Client: The target is a RinA family phage transcriptional regulator from Bacillota, possibly a single domain of it: MSEDRKRDNRFRTVEKLLYIHHDCEKTRYPQLDKAIDRIRDDKYYPIIEMRYFRKMKMDEIIEKLPYSRKTVYDKRNKLIDRIIDVMYADDIMKEIMETKKDA

The starting minibinder is: SELSDDAVEEVGDTLVEEMIESGEIRASELFMPATFRLFAQRLFERLRAKFPGTSDAQLMSIAREQAMASFVDYLERQQ

Where do they meet?

Consultant: Binder helix 3 lies along the target helix bearing Arg10, Thr13, Lys16, Leu17 and Ile20. A binder loop reaches target Tyr29, and helix 2 meets target Ile96. All structures and binding effects here are computed estimates, presumably sensible but never measured.

Client: The first candidate has isoleucine in place of binder Phe31. What happens?

Consultant: Predicted affinity is much lower. Either side chain rests against target Tyr29, but binder Pro33 loses target Ile96. A flat ring may seat this loop better than a branched chain.

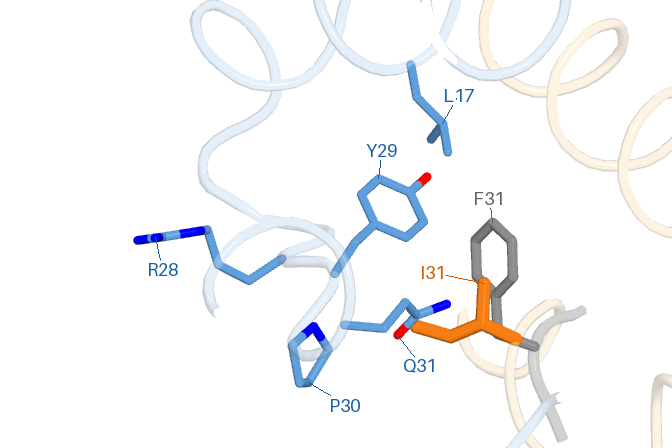
Isoleucine in place of Phe31 near target Arg28 and Tyr29, with the old side chain gray, the new orange and target residues blue. Here and below, any dashes link polar atoms that lie close in one sampled model; the text goes by what most predictions agree on, which may be fewer bonds.

Client: And tyrosine in place of Glu76, on helix 3?

Consultant: Predicted affinity increases. Glutamate lies against target Lys16 alone, whereas the ring also covers Tyr19 and Ile20, probably burying more nonpolar surface. This becomes the parent sequence, on which further mutations are made.

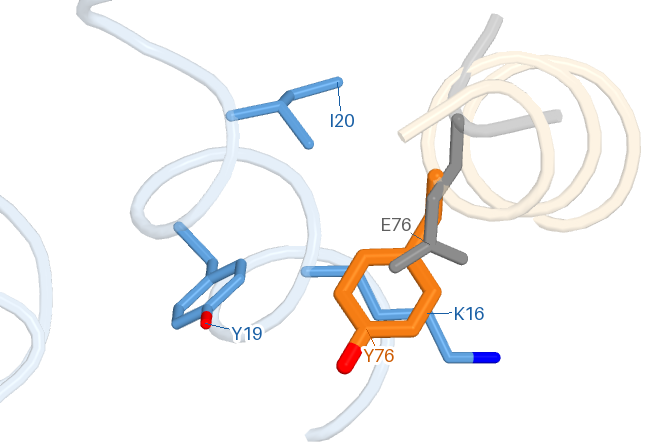
Tyrosine in place of Glu76, with target Lys16, Tyr19 and Ile20.

Client: What about arginine in place of Glu65, phenylalanine in place of Leu75 and glutamate in place of Tyr76?

Consultant: That candidate is predicted to bind far worse, and cannot be placed reliably. Binder Glu65 forms a salt bridge with target Arg10, which arginine would likely repel. The ring at 76 also goes, so no single mutation can be blamed.

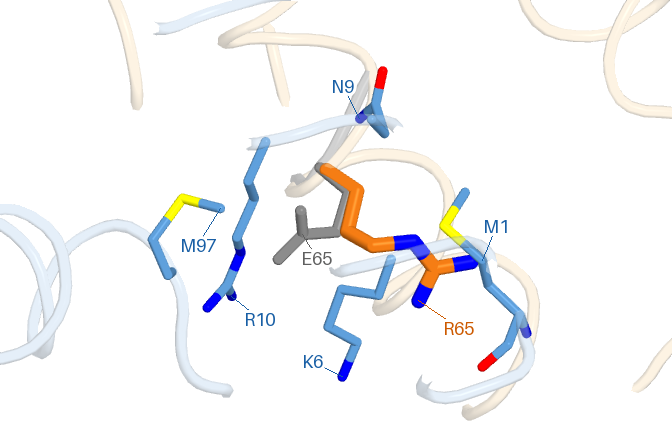
Arginine in place of Glu65, overlaid on the earlier pose, near target Lys6 and Arg10.

Client: Suppose we take aspartate in place of Glu65, glutamate in place of Tyr76 and alanine in place of Gln79.

Consultant: Predicted binding is reduced, and the binder shifts. Asp65 keeps the bridge to target Arg10 but gives up the surrounding packing. Glu76 retains only target Lys16, and Ala79 leaves Ile20, uncovering that nonpolar patch.

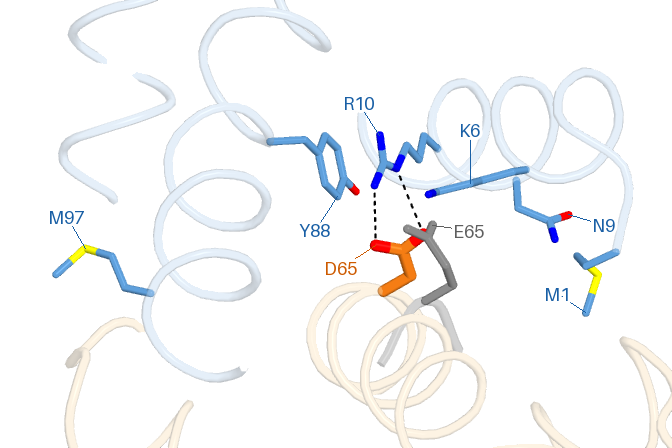
Aspartate in place of Glu65, with target Lys6, Arg10 and Met97.

Client: How does proline in place of Met32 fare?

Consultant: Predicted binding is essentially unchanged. Neither loop residue holds a lasting target contact, and binder Ile62 parting from target Met1 seems to matter little. The parent sequence stays.

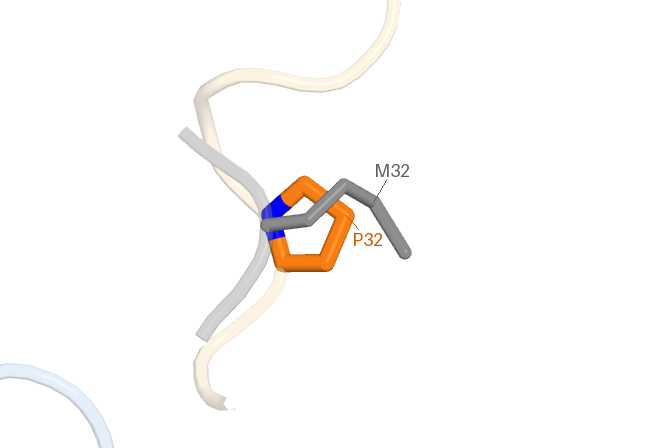
Proline in place of Met32, with no target residue near enough to show.

Client: Next is alanine in place of Glu21, threonine in place of Ala40, aspartate in place of Glu65 and leucine in place of Met68.

Consultant: Predicted affinity is higher, and all four carry forward. On helix 3, Met68 only grazes its target neighbors, while Leu68 settles against Tyr29 and Tyr88. Asp65 keeps its bridge to target Arg10, and positions 21 and 40 make no stable contact. Elsewhere, binder Asp5, Ser28 and Phe31 gain target Met1, Lys26 and Thr27, respectively. Leucine's snugger fit is a plausible cause, though it is not isolated.

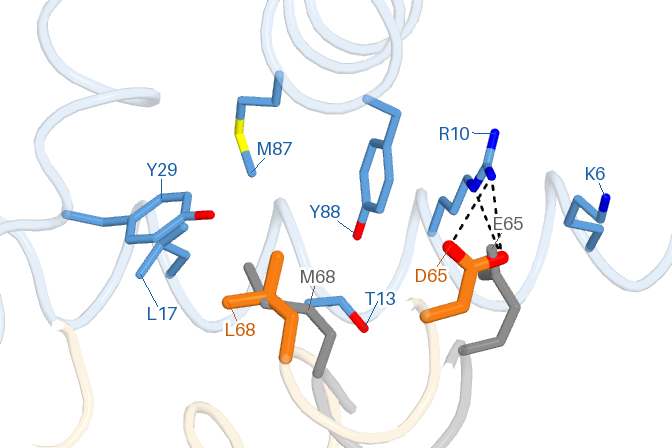
Aspartate in place of Glu65 and leucine in place of Met68, with target Arg10, Tyr29 and Tyr88.

Client: Does glutamate in place of Ser28 change anything?

Consultant: Predicted affinity is about the same, so serine stays. Both loop residues lean on target Lys26, and the added negative charge yields no salt bridge.

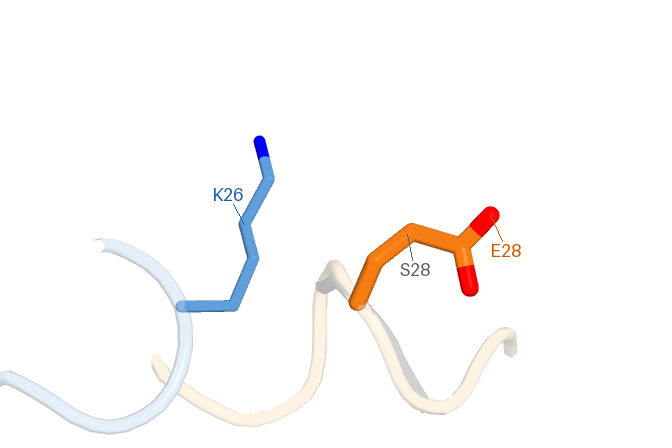
Glutamate in place of Ser28 beside target Lys26, with the old binder overlaid on the new pose.

Client: Consider proline in place of Phe31, arginine in place of Tyr76 and lysine in place of Gln79.

Consultant: Predicted affinity decreases sharply, with no dependable binding arrangement. In the parent sequence, Phe31 nestles among target Leu17, Thr27, Arg28 and Tyr29, and Gln79 hydrogen-bonds to target Asp23. Removing both rings and adding positive charge near target Lys16 could each hurt.

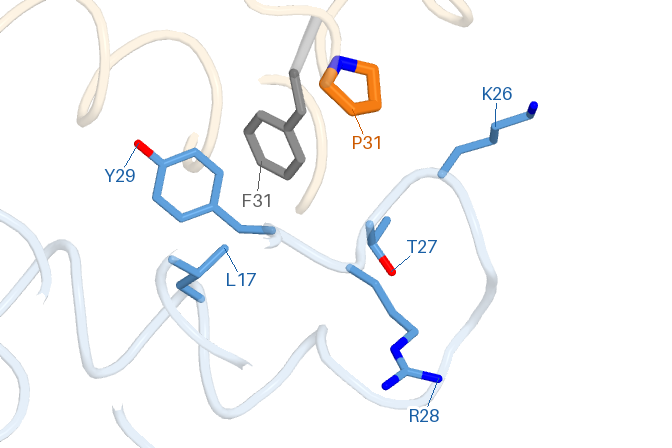
Proline in place of Phe31, overlaid on the earlier pose, near target Leu17 and Tyr29.

Client: What of leucine in place of the binder's Ile20, methionine in place of Phe36 and arginine in place of Ala57?

Consultant: Predicted binding is improved, making this the parent sequence. Phe36 has no stable target contact by now, and flexible Met36 just brushes target Ile96 and Met97. Positions 20 and 57 stay out of contact, so the contacts hardly explain the gain.

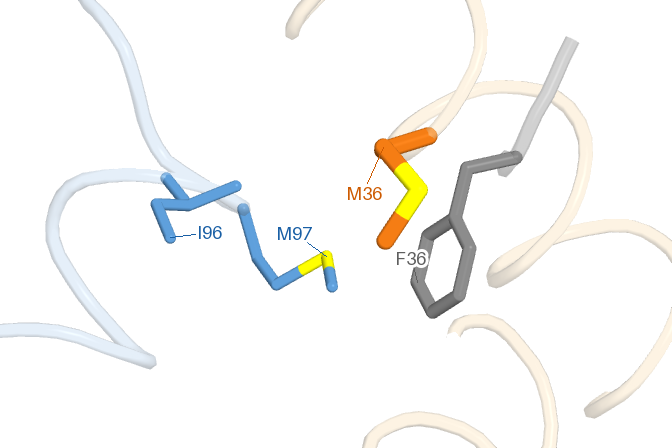
Methionine in place of Phe36, with target Ile96 and Met97.

Client: Now leucine in place of Met36, lysine in place of Arg37, phenylalanine in place of Tyr76 and glutamate in place of Gln79?

Consultant: Predicted binding is roughly unchanged, and none is kept. Phe76 covers the same target residues as tyrosine, suggesting the hydroxyl is dispensable. Lys37 loses arginine's contact with target Met97 and hydrogen bond to Thr99, while Glu79 brings like charge near target Asp23. The contacts do not explain why these drawbacks cost so little.

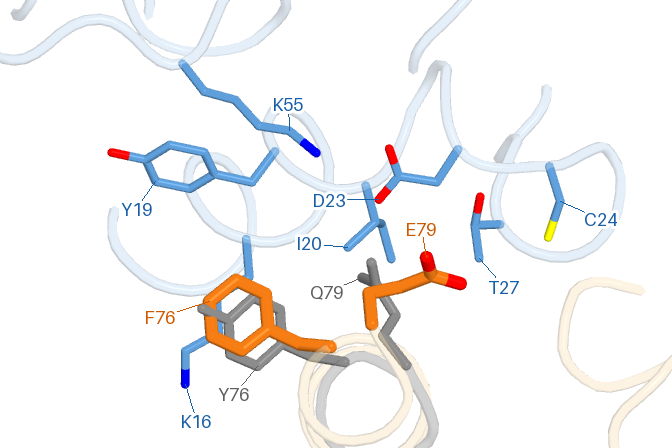
Glutamate in place of Gln79 and phenylalanine in place of Tyr76, with target Tyr19, Ile20 and Asp23.

Client: And asparagine in place of Ser28?

Consultant: There is no real change in predicted affinity. Asparagine only skims target Lys26, so serine's closer contact appears to contribute little. The parent sequence stands.

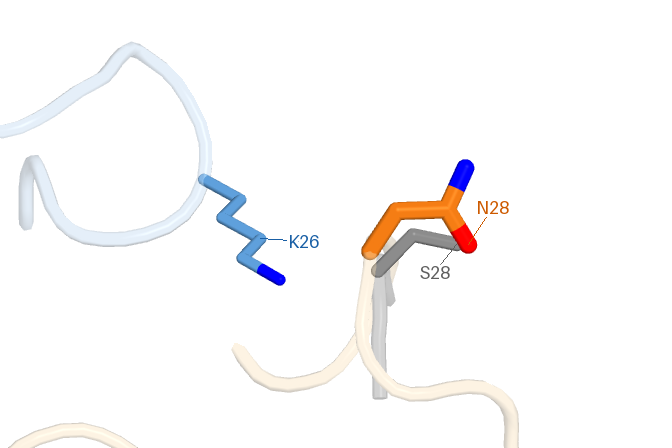
Asparagine in place of Ser28, beside target Lys26.

Client: Take tyrosine in place of Arg37, isoleucine in place of Arg64, lysine in place of Asp65 and tryptophan in place of Leu68.

Consultant: This is predicted to bind much worse, and its placement is uncertain. The mutations remove binder Arg64's salt bridge to target Glu98 and Asp65's to target Arg10. Tryptophan may also crowd leucine's space between target Thr13, Tyr29 and Tyr88.

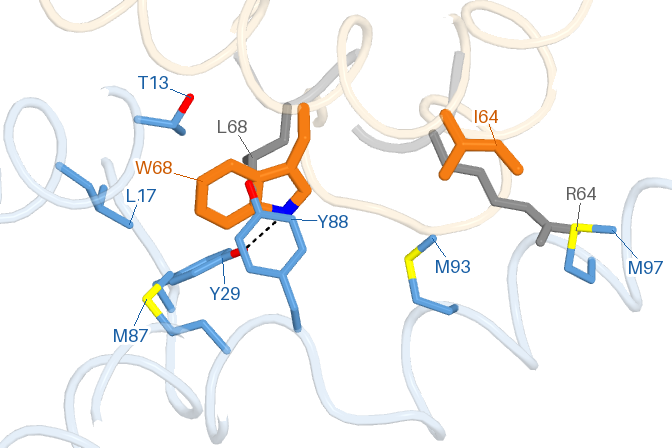
Tryptophan in place of Leu68 and isoleucine in place of Arg64, with target Tyr29, Tyr88 and Met97.

Client: How about tyrosine in place of Ser28, isoleucine in place of Phe31 and tyrosine in place of Val72?

Consultant: Predicted affinity is far lower, and no trustworthy complex emerges. Binder Val72 fits against target Thr13, Lys16 and Leu17, where a ring may be too large. However, Ile31 is already costly alone and could account for the drop.

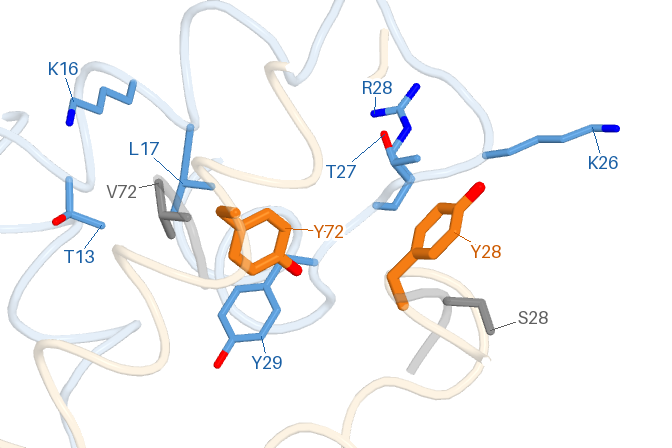
Tyrosine in place of Val72 and of Ser28, with target Thr13, Leu17 and Lys26.

Client: What follows from glutamine in place of Ser28, tryptophan in place of Phe31, valine in place of Arg64 and glutamate in place of Tyr76?

Consultant: Predicted binding is greatly reduced. Trp31 keeps target Thr27, Arg28 and Tyr29 but misses Leu17. Gln28 and Val64 lose their contacts, and Glu76 abandons target Tyr19 and Ile20. A new hydrogen bond from binder Ser61 to target Lys6 evidently cannot compensate.

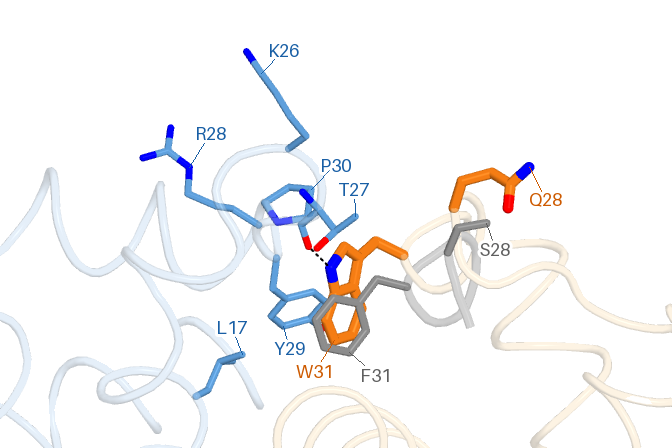
Tryptophan in place of Phe31 and glutamine in place of Ser28, with target Leu17, Lys26 and Tyr29.

Client: And proline in place of Phe31, threonine in place of Ile62 and alanine in place of Gln79?

Consultant: Predicted affinity decreases steeply. Small Pro31 reaches only target Tyr29, and Ala79 cannot hydrogen-bond to target Asp23. Position 62 stays clear of the target. Binder Arg37, Thr40 and Arg64 all release target Met97, despite a new bridge from binder Arg57 to target Asp102.

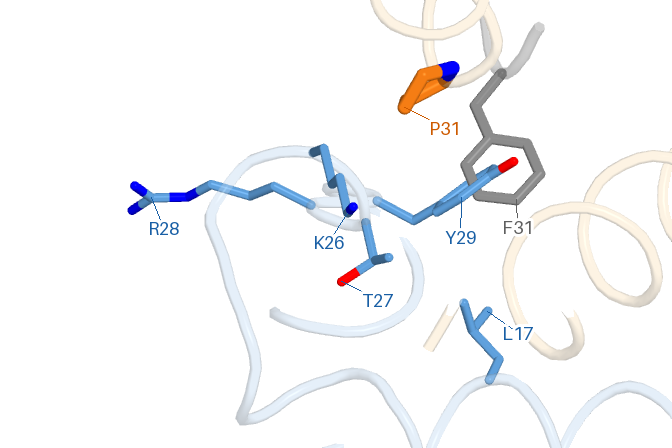
Proline in place of Phe31, with target Leu17, Thr27 and Tyr29.

Client: Another candidate has isoleucine in place of Leu3, glutamate in place of Asp5, threonine in place of Phe31 and tyrosine in place of Leu75.

Consultant: It is predicted to bind far worse. Thr31 loses target Leu17 and Arg28. Glu5 keeps the bridge to target Arg5 but drops Met1 and the hydrogen bond to Asn9, and the packing around target Met97 goes. Tyr75 adds target Ile20 and a hydrogen bond to the Lys26 backbone, a reminder that extra contacts need not mean a net gain.

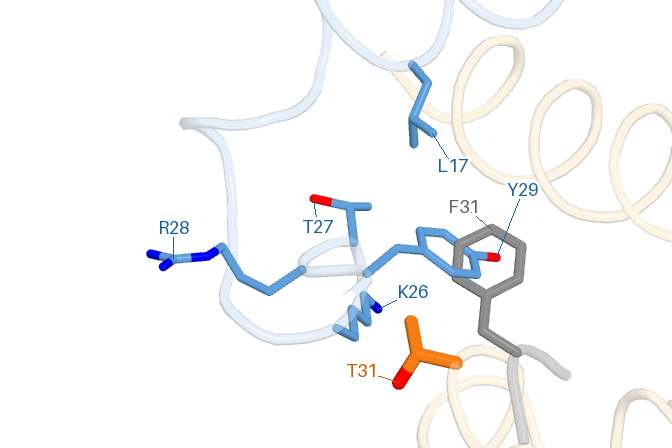
Threonine in place of Phe31, with target Leu17, Arg28 and Tyr29.

Client: What about just tyrosine in place of Phe31?

Consultant: Predicted affinity is much lower. The ring keeps target Arg28 and Tyr29 but leaves Leu17 and Thr27. The binder shifts, releasing target Met97 and bringing its Asp65 near the like charges of target Asp91 and Glu95. The added hydroxyl presumably suits this close, partly nonpolar niche poorly.

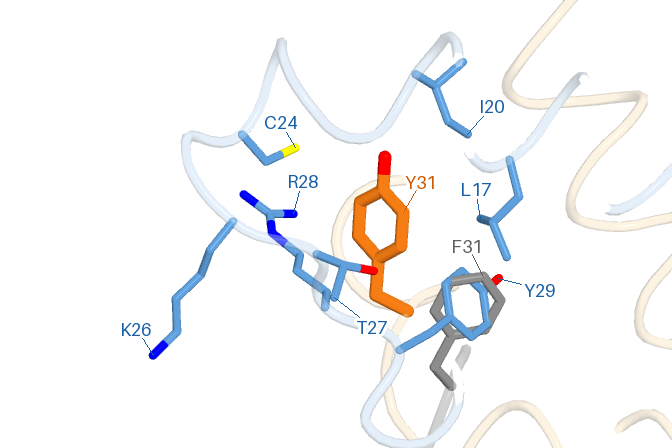
Tyrosine in place of Phe31, with target Leu17, Thr27, Arg28 and Tyr29.

Client: Then aspartate in place of Met36, lysine in place of Arg37 and tryptophan in place of Asp65?

Consultant: Predicted binding is strongly reduced. Trp65 spreads over target Met1, Lys6, Asn9 and Arg10 but cannot form a salt bridge. Asp36 and Lys37 lose touch with the target. Lys37 also appears in a neutral candidate, so the lost bridge and the charge at 36 seem likelier causes.

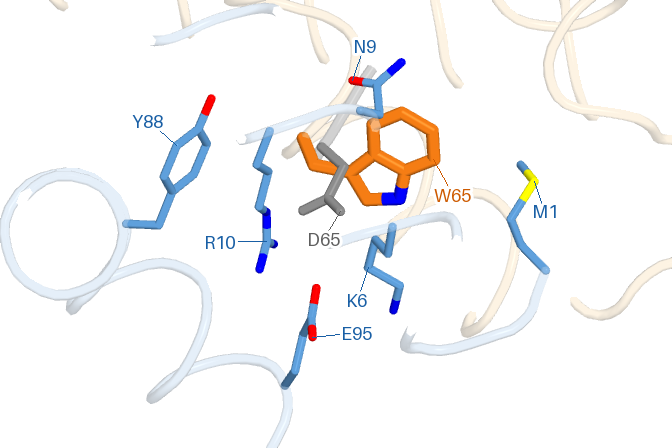
Tryptophan in place of Asp65, with target Lys6, Asn9 and Arg10.

Client: And glutamine in place of Arg37, glutamate in place of Asp65, phenylalanine in place of Leu68 and aspartate in place of Ala69?

Consultant: Predicted affinity is lower. Asp69 gains hydrogen bonds to target Asn9 and Thr13, and Phe68 trades target Tyr88 for Met87. Glu65 still pairs with target Arg10 but approaches Glu95. Binder Gln37, Thr40 and Arg64 are all off target Met97, and together the drawbacks may outweigh the new bonds.

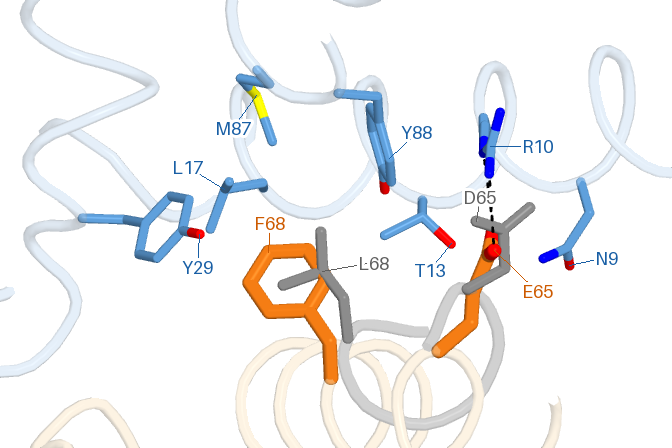
Phenylalanine in place of Leu68 and glutamate in place of Asp65, with target Arg10, Met87 and Tyr88.

Client: Which design comes out best overall?

Consultant: The parent sequence carrying Leu20, Ala21, Met36, Thr40, Arg57, Asp65, Leu68 and Tyr76. It is predicted to bind far better than the start, with a confidently modelled interface: SELSDDAVEEVGDTLVEEMLASGEIRASELFMPATMRLFTQRLFERLRAKFPGTSDRQLMSIARDQALASFVDYLYRQQ

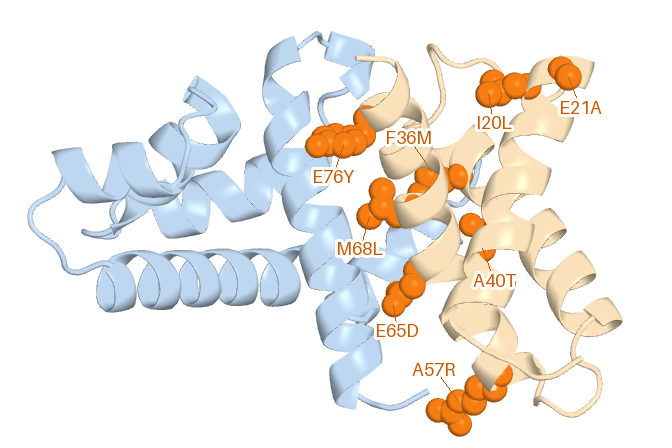
The final complex, target pale blue and binder pale orange, with side chains that differ from the start as orange spheres.

Client: So what does this target want from a binder?

Consultant: The predictions favor phenylalanine at binder position 31, against target Leu17 and the Thr27 to Tyr29 loop. Every candidate replacing it fares far worse, including isoleucine and tyrosine alone. They also favor an aromatic ring at 76, over target Lys16, Tyr19 and Ile20. With evidence only from combined mutations, they favor moderately sized nonpolar residues at 68 and 72 and an acid at 65 facing target Arg10.

Around that core, binder Asp5 and Asp73 pair with target Arg5 and Lys16, and binder Gln79 hydrogen-bonds to target Asp23. Binder Arg37, Thr40 and Arg64 hold target Met97, although one candidate loses that grip with little predicted cost. Positions 28 and 32 tolerate the single mutations tried. The predictions argue against replacing Phe31, removing the ring at 76 or the negative charge at 65 and, more tentatively, putting large rings at 68 or 72.